Researcher: A methionine on a strand of the target, a DUF3006 domain-containing protein, lies against all three CDRs of our starting nanobody. Both chains are numbered sequentially.

The target is: MAKEKTVVIVNVGVALQMFRLEDGSFAKVLPDEEVTLPASVLDLPGLRCLIAREEIEVKDDSATNRKIRAEMAKITKPDPWDSKSVKELEDGGEY

The starting nanobody is: QVQLQESGGGLVQPGGSLRLSCAASGSISSIDAMGWYRQPPGKQREWVATIFSDGEIFYADSVKGRFAISRDNAKNTVYLQMNDLKPEDTAVYYCNARWDVYSSWGQGTQVTVSS

In silico complex, binder last:
């Protein structure tokens, strides 16, 4: 049986968060909930976005959180709508 | 693009009930979740309830046991049954739909709980 590396993520915001997993299902994380998932989830666009917005963080791994936030900041600039923080989007585009 | 139309808001006495509706139209086949948020006077918008396309339902602690979210898949309409309403439930209630990394919001419907 192959070993699978895991990470623990925590919802540090006040609202339910969700992101799509590779199998097409959703991770659904309540406020303050900790969830153990395969480390490969750190490559998922939804989770990376939530980490960049400081809604979810990798528990006890500030270096990974900073790395993902820095990487996300680099790729959000080419399109004003793709590069905007949630606060800068129209109400219908908040995320 | 998804358009959301809320209805059902109004004025109600404490202890009363209201049922909110939110009809979705447009590119609705891709919607992953629908839910309700509310913005109390002078406060930030806060999450209330979410129903996922797989049927799973979640509530904020402040409304558990009093509010019930449901969905009519044939009409692409989500409902929020609000019972035992309290003055602190006074807010503009917004419908929200999510797909992929995007979401769409309705225009809001006012709910006022006052004696």
């Amino acid at each position: 049986m192959a070993k699978e590396k895991t990470v623990v993520i925590v919802n540090v915001g006040v609202a339910l968060q969700m992101f799509r997993l590779e199998d097409g299902s959703f991770a659904k994380v309540l406020p303050d909930e900790e969830v153990t998932l395969p480390a490969s989830v750190l490559d998922l666009p939804g989770l990376r976005c939530l980490i960049a917005r400081e809604e979810i963080e990798v528990k006890d791994d500030s270096a990974t959180n900073r790395k993902i936030r820095a990487e996300m900041a680099k790729i959000t600039k080419p399109d004003p709508w793709d590069s905007k923080s949630v606060k800068e989007l129209e109400d219908g585009g908040e995320y | 693009q998804v358009q959301l139309q809320e209805s059902g808001g109004g004025l109600v006495q404490p202890g009363g009930s209201l049922r909110l509706s939110c009809a979705a139209s447009g590119s609705i086949s891709s919607i992953d979740a629908m839910g309700w948020y509310r913005q109390p006077p002078g406060k930030q918008r806060e999450w209330v309830a979410t129903i996922f396309s797989d049927g799973e339902i979640f509530y904020a602690d402040s409304v558990k046991g009093r509010f019930a979210i449901s969905r009519d898949n044939a009409k692409n309409t989500v409902y929020l049954q609000m019972n035992d309403l309290k003055p602190e439930d006074t807010a503009v209630y917004y419908c929200n739909a999510r797909w992929d990394v995007y979401s769409s919001w309705g225009q809001g419907t006012q709910v006022t709980v006052s004696s």

Modeller: That is target M18, contacted by binder D32, A33, F52 and R98. Binder W47, T50, F52 and F58 surround target L16. Salt bridges join binder D32 to target R20, and binder D54 and E56 to target K28. All structures and binding outcomes here are computational estimates, and none has been measured.

Researcher: What happens with R98L, D100S and V101I in CDR3?

Modeller: The design ranks worse. In the parent sequence, R98 rests on target M18, D100 has no steady partner and V101 grazes target G46. The mutations remove charge and add hydrophobic surface, but no reliable pose emerges to explain the decline.

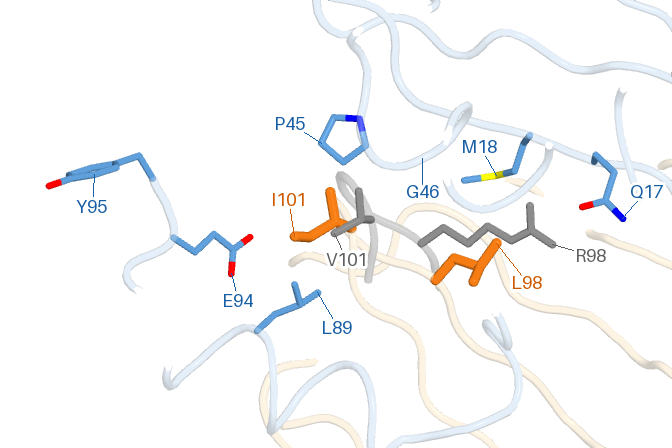
Binder V101I and R98L are shown near target Q17, M18 and G46, with old side chains gray, new ones orange and target residues blue. Each close-up shows one of several predicted models, with close polar atoms joined by dashes; the description keeps to bonds found in a majority of the models.

Researcher: And F58R in CDR2, with R98D and S103A in CDR3?

Modeller: That is a far poorer predicted binder, and its placement is uncertain. F58 lies against target L16, K28 and L30, where arginine could bring repulsion from the lysine. Aspartate at 98 may suit nonpolar M18 poorly, while S103 has no stable contact to lose.

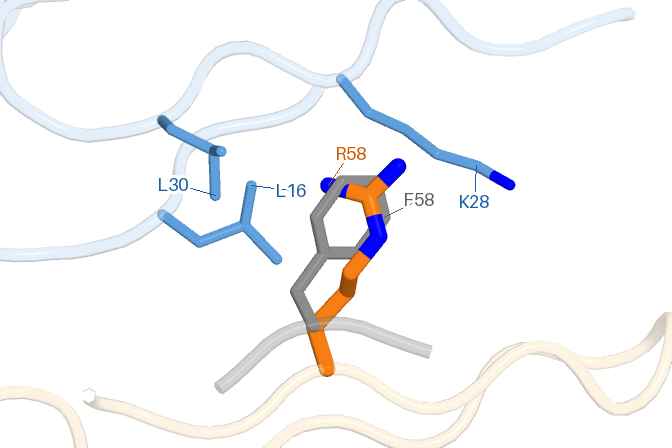
Binder F58R is shown with target L16, K28 and L30.

Researcher: How about D54N in CDR2 with R98I?

Modeller: The pair is predicted to weaken binding greatly. Neutral asparagine cannot keep D54's salt bridge to target K28, and isoleucine puts a short, branched chain where arginine reaches M18. Without a dependable pose, either could be responsible. We keep the starting sequence.

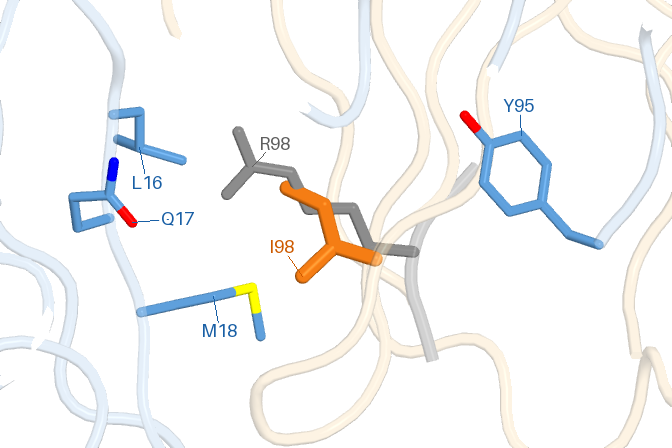
Binder R98I is shown with target L16, Q17 and M18.

Researcher: What about D32N in CDR1, with D100S and V101I?

Modeller: This ranks far better and becomes the parent sequence. N32 gives up the salt bridge to target R20 but stays against M18 and F26, and S100 now meets F26 too. I101 nestles against target G46, C49 and L50 and makes a backbone hydrogen bond with R53. Less charge and a larger aliphatic chain plausibly suit these nonpolar surfaces.

The binder also shifts. Its Y37 and R98 hydrogen-bond to the backbone of target L16, and its Q44 reaches V14, while W47 leaves A15, F58 leaves L16 and R98 leaves M18. The first design shares both CDR3 mutations, so their value apparently depends on positions 32 and 98.

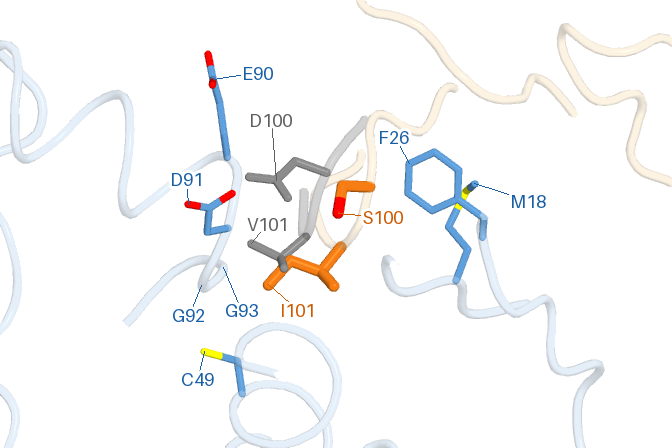
Binder V101I and D100S are shown near target M18, F26 and C49, with the old binder overlaid on the new pose.

Researcher: From there, how do N32D, F58Y and S100G fare?

Modeller: They are computed to be highly unfavorable. D32 recovers its salt bridge to target R20, and Y58 moves from L30 to L16 and K28, but glycine loses serine's contact with F26. In the altered pose, binder Y37 loses its hydrogen bond, Q44 leaves V14 and I101 leaves G46. The restored ion pair seems unable to compensate.

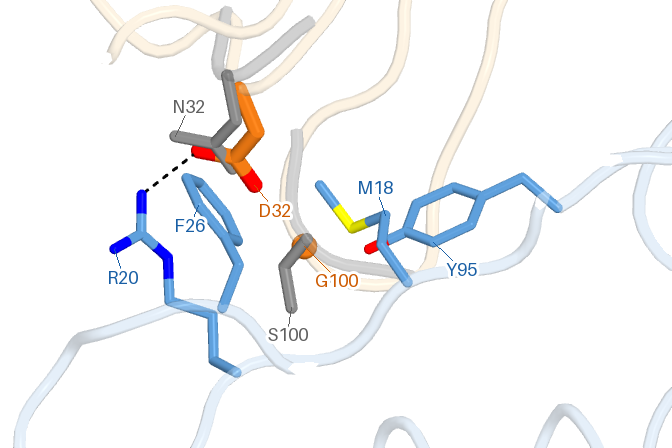
Binder N32D and S100G are shown near target M18, R20 and F26, with the old binder overlaid on the new pose.

Researcher: What of F52T in CDR2, with R98L and Y102F in CDR3?

Modeller: The ranking is far worse, with no trustworthy pose. F52 spans target L16, M18 and K28, probably too much surface for threonine to cover. Leucine cannot reproduce R98's side-chain hydrogen bonding around target L16 and Q17, and phenylalanine removes the hydroxyl of Y102, which lies on target E90 and G93.

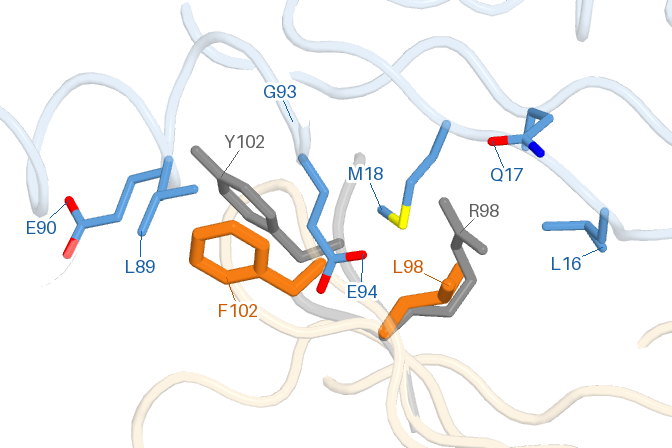
Binder Y102F and R98L are overlaid on the earlier pose, near target L16, Q17, E90 and G93.

Researcher: And F52A with Y102P?

Modeller: The result is a much poorer predicted binder. Alanine strips away the ring covering target L16 and M18, while proline removes the ring beside E90 and constrains the CDR3 backbone. Both are plausible causes, but the complex cannot be placed with confidence.

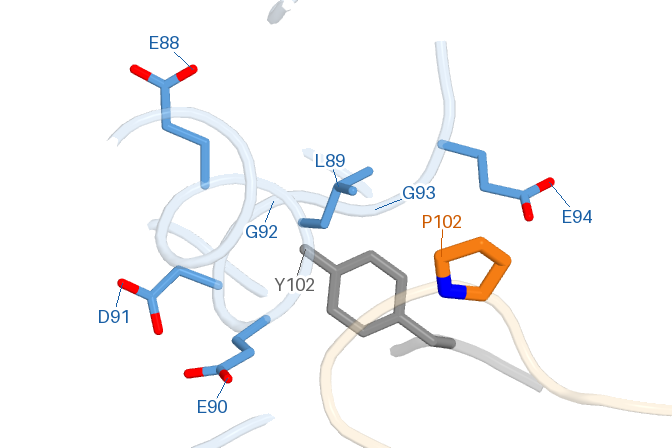
Binder Y102P is overlaid on the earlier pose, near target E90 and G93.

Researcher: How do the aromatic mutations E56W, F58Y and S100Y compare?

Modeller: They rank far worse. Tryptophan cannot form E56's salt bridge with target K28. Position 58 gains a hydroxyl near L30, and tyrosine might crowd the spot where little S100 meets F26. These remain guesses, since no clear pose is found.

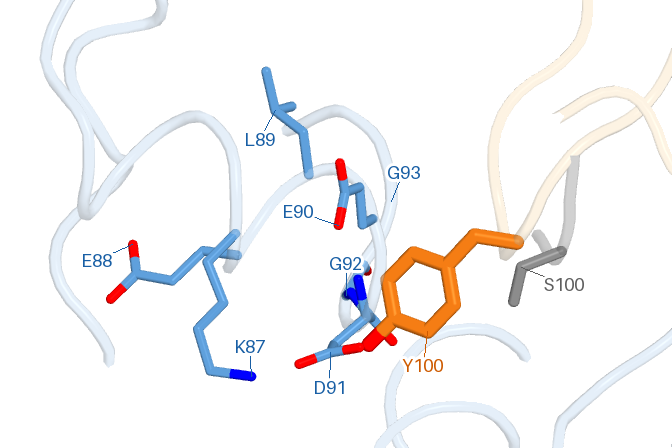
Binder S100Y is overlaid on the earlier pose, near target L89, E90 and D91.

Researcher: What about E56D with S100W?

Modeller: Binding is predicted to weaken sharply. The shorter D56 still pairs with target K28, but W100 lies on P45 instead of F26. The binder moves, and its R98 loses the hydrogen bond to the L16 backbone. With the salt bridge intact, the bulky tryptophan is the likelier cause.

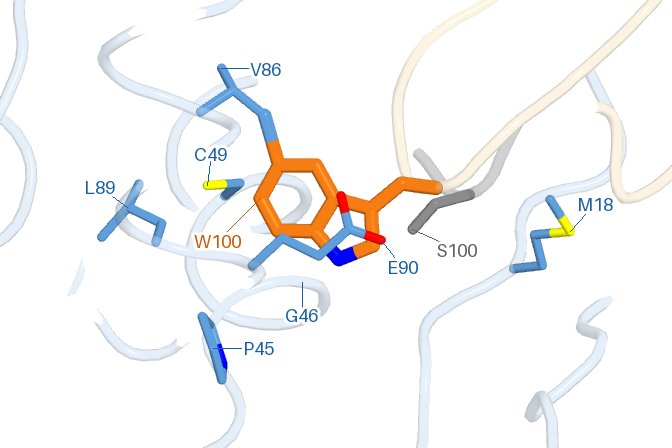
Binder S100W is shown with target M18, P45 and G46.

Researcher: Next, what do F58L and R98L do?

Modeller: The design is a better predicted binder, and both mutations carry forward. R98 hydrogen-bonds to target L16 and Q17 but sits near the like charge of R53. L98 settles on M18 instead, so hydrophobic packing and relief from repulsion may outweigh those bonds. L58 only brushes L30, and binder W47 leaves L16 as the pose adjusts. R98L also appears in designs that rank worse, so context evidently matters.

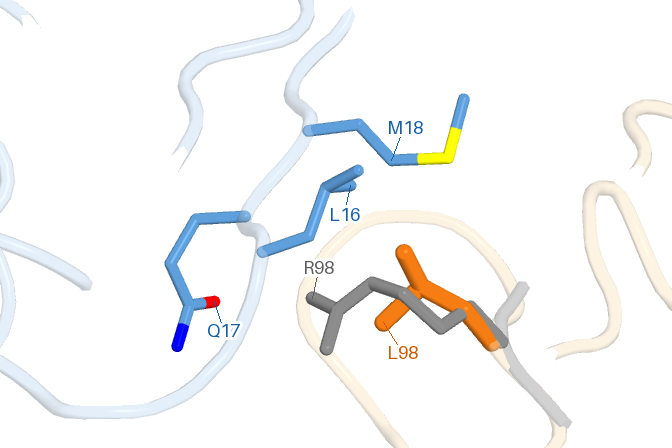
Binder R98L is shown with target L16, Q17 and M18.

Researcher: On that parent sequence, how about F52S, L58P and Y102L?

Modeller: The combination is computed to be very unfavorable. The pose changes, P58 sits on target L30, and L102 adds L89 to the V86 contact that tyrosine now makes. S52, however, retains only K28. Uncovering L16 and M18 probably costs more than the added contacts return.

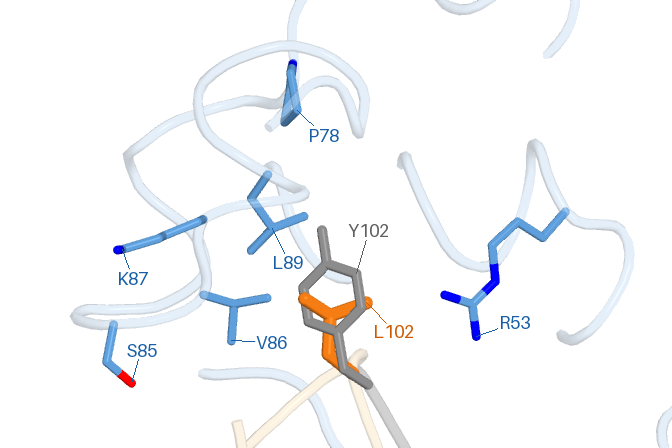
Binder Y102L is shown with target V86 and L89.

Researcher: And N32D with W99I and Y102G in CDR3?

Modeller: That ranks far worse and yields no convincing pose. Charge returns beside target M18 and F26, and glycine loses the side chain resting on V86, perhaps loosening the loop too. W99 has no consistent target contact, so its part is unclear.

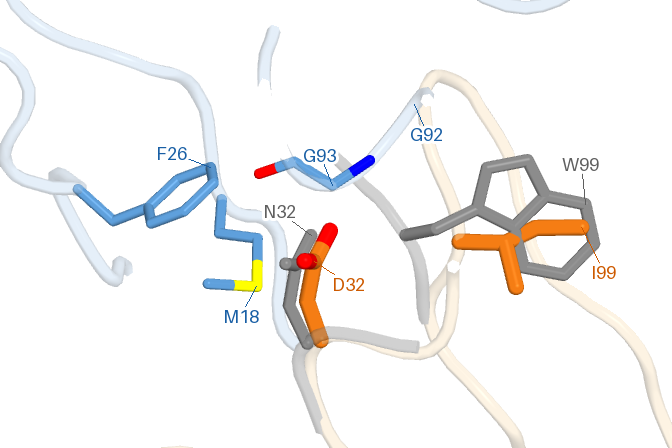
Binder N32D and W99I are overlaid on the earlier pose, near target M18, F26 and G92.

Researcher: What happens with T50V in CDR2 and I101F?

Modeller: They are predicted to weaken binding considerably. V50 touches target L16 as threonine does. F101 keeps G46, C49, L50 and the R53 hydrogen bond, trades F19 for L89, and adds a backbone hydrogen bond with M18. Binder L98 also reaches L16. The contacts don't explain such a drop, though the ring's shape or the lost hydroxyl could matter.

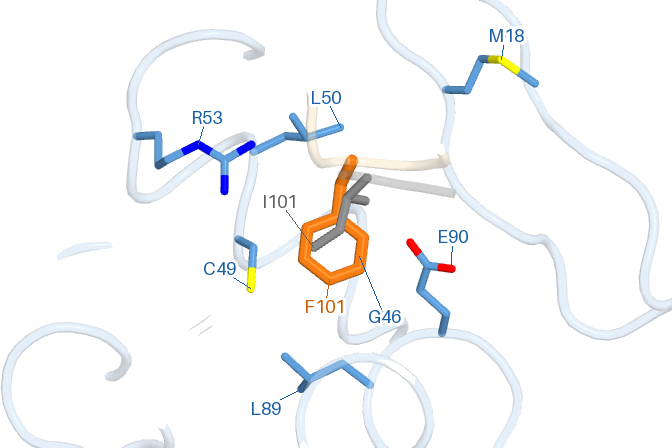
Binder I101F is shown with target M18, G46, C49, L50, R53 and L89.

Researcher: How about S30H in CDR1 with W99T?

Modeller: It is a poorer predicted binder. Position 30 skims target E90 in place of D91, and T99 makes only faint contact with M18 and V86. Binder L98 gains Q17, while I101 exchanges L50 for L89. That slip away from the helix might account for the decline.

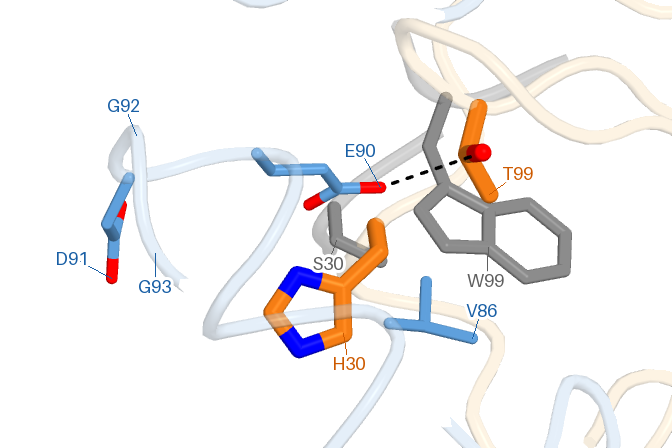
Binder S30H and W99T are shown near target V86, E90 and D91.

Researcher: And N32D, F52T and Y102F together?

Modeller: The design ranks much worse. D32 pairs with target R20 but leaves M18, T52 exchanges L16 and K28 for F26, and F102 leaves V86. The binder repositions and gains packing through A33, W47 and E56, yet D54 loses its K28 salt bridge and I101 loses G46 and L50. Both the CDR2 and CDR3 anchors appear disturbed.

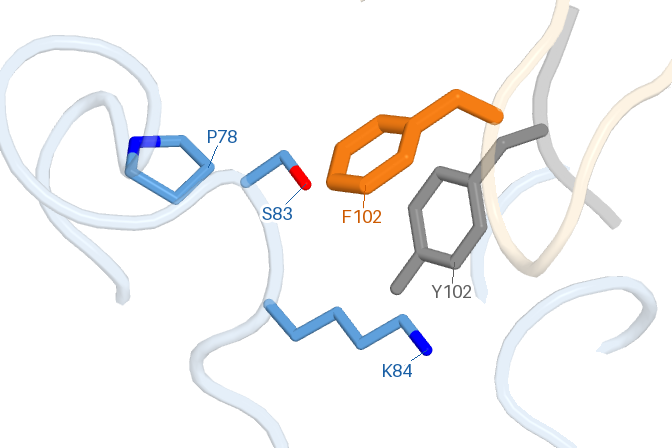
Binder Y102F is shown near target P78, S83 and K84, with the old binder overlaid on the new pose.

Researcher: What about W99R with Y102F?

Modeller: This is computed to be favorable, and both mutations are kept. Neither tryptophan nor arginine at 99 holds a steady contact, and F102 gives up target V86. Binder W47 regains L16, so the benefit may be indirect; the mutated residues' own contacts don't explain it.

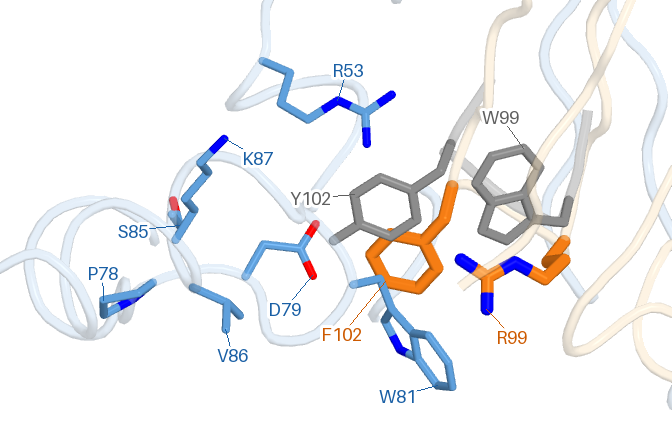
Binder Y102F and W99R are shown near target R53, W81 and V86.

Researcher: Which design is best overall?

Modeller: That last one, with D32N, F58L, R98L, W99R, D100S, V101I and Y102F. It ranks far better than the start, and its predicted interface is confident.

Its sequence is: QVQLQESGGGLVQPGGSLRLSCAASGSISSINAMGWYRQPPGKQREWVATIFSDGEILYADSVKGRFAISRDNAKNTVYLQMNDLKPEDTAVYYCNALRSIFSSWGQGTQVTVSS

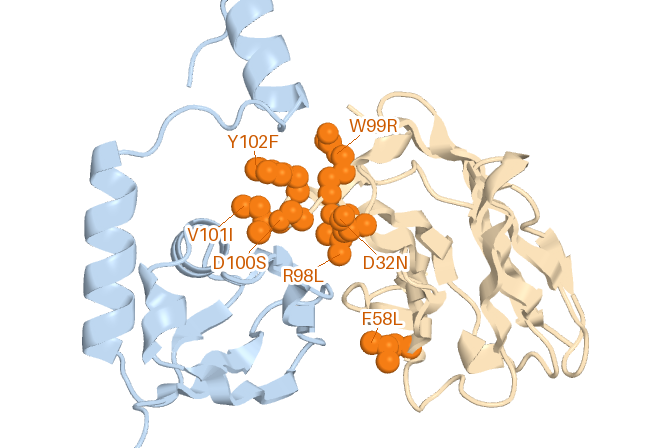
The whole final complex is shown with the target pale blue, the binder pale orange and side chains that differ from the start as orange spheres.

Researcher: So what does this target want from a binder?

Modeller: The predictions favor hydrophobic cover for target L16 and M18, from binder W47, aromatic F52 and aliphatic L98, with T50 alongside and Y37 hydrogen-bonding to the L16 backbone. They favor isoleucine at binder 101 against target F19, G46, C49 and L50, with a backbone hydrogen bond to R53. Target F26 appears to suit small, neutral polar partners, binder N32 and S100, while target K28 takes acids at binder 54 and 56.

They argue against shrinking binder F52, restoring aspartate at 32, putting a bulky aromatic at 100 or 101, or removing the acids facing K28. Every mutation comes with others, so these preferences are inferences from combinations.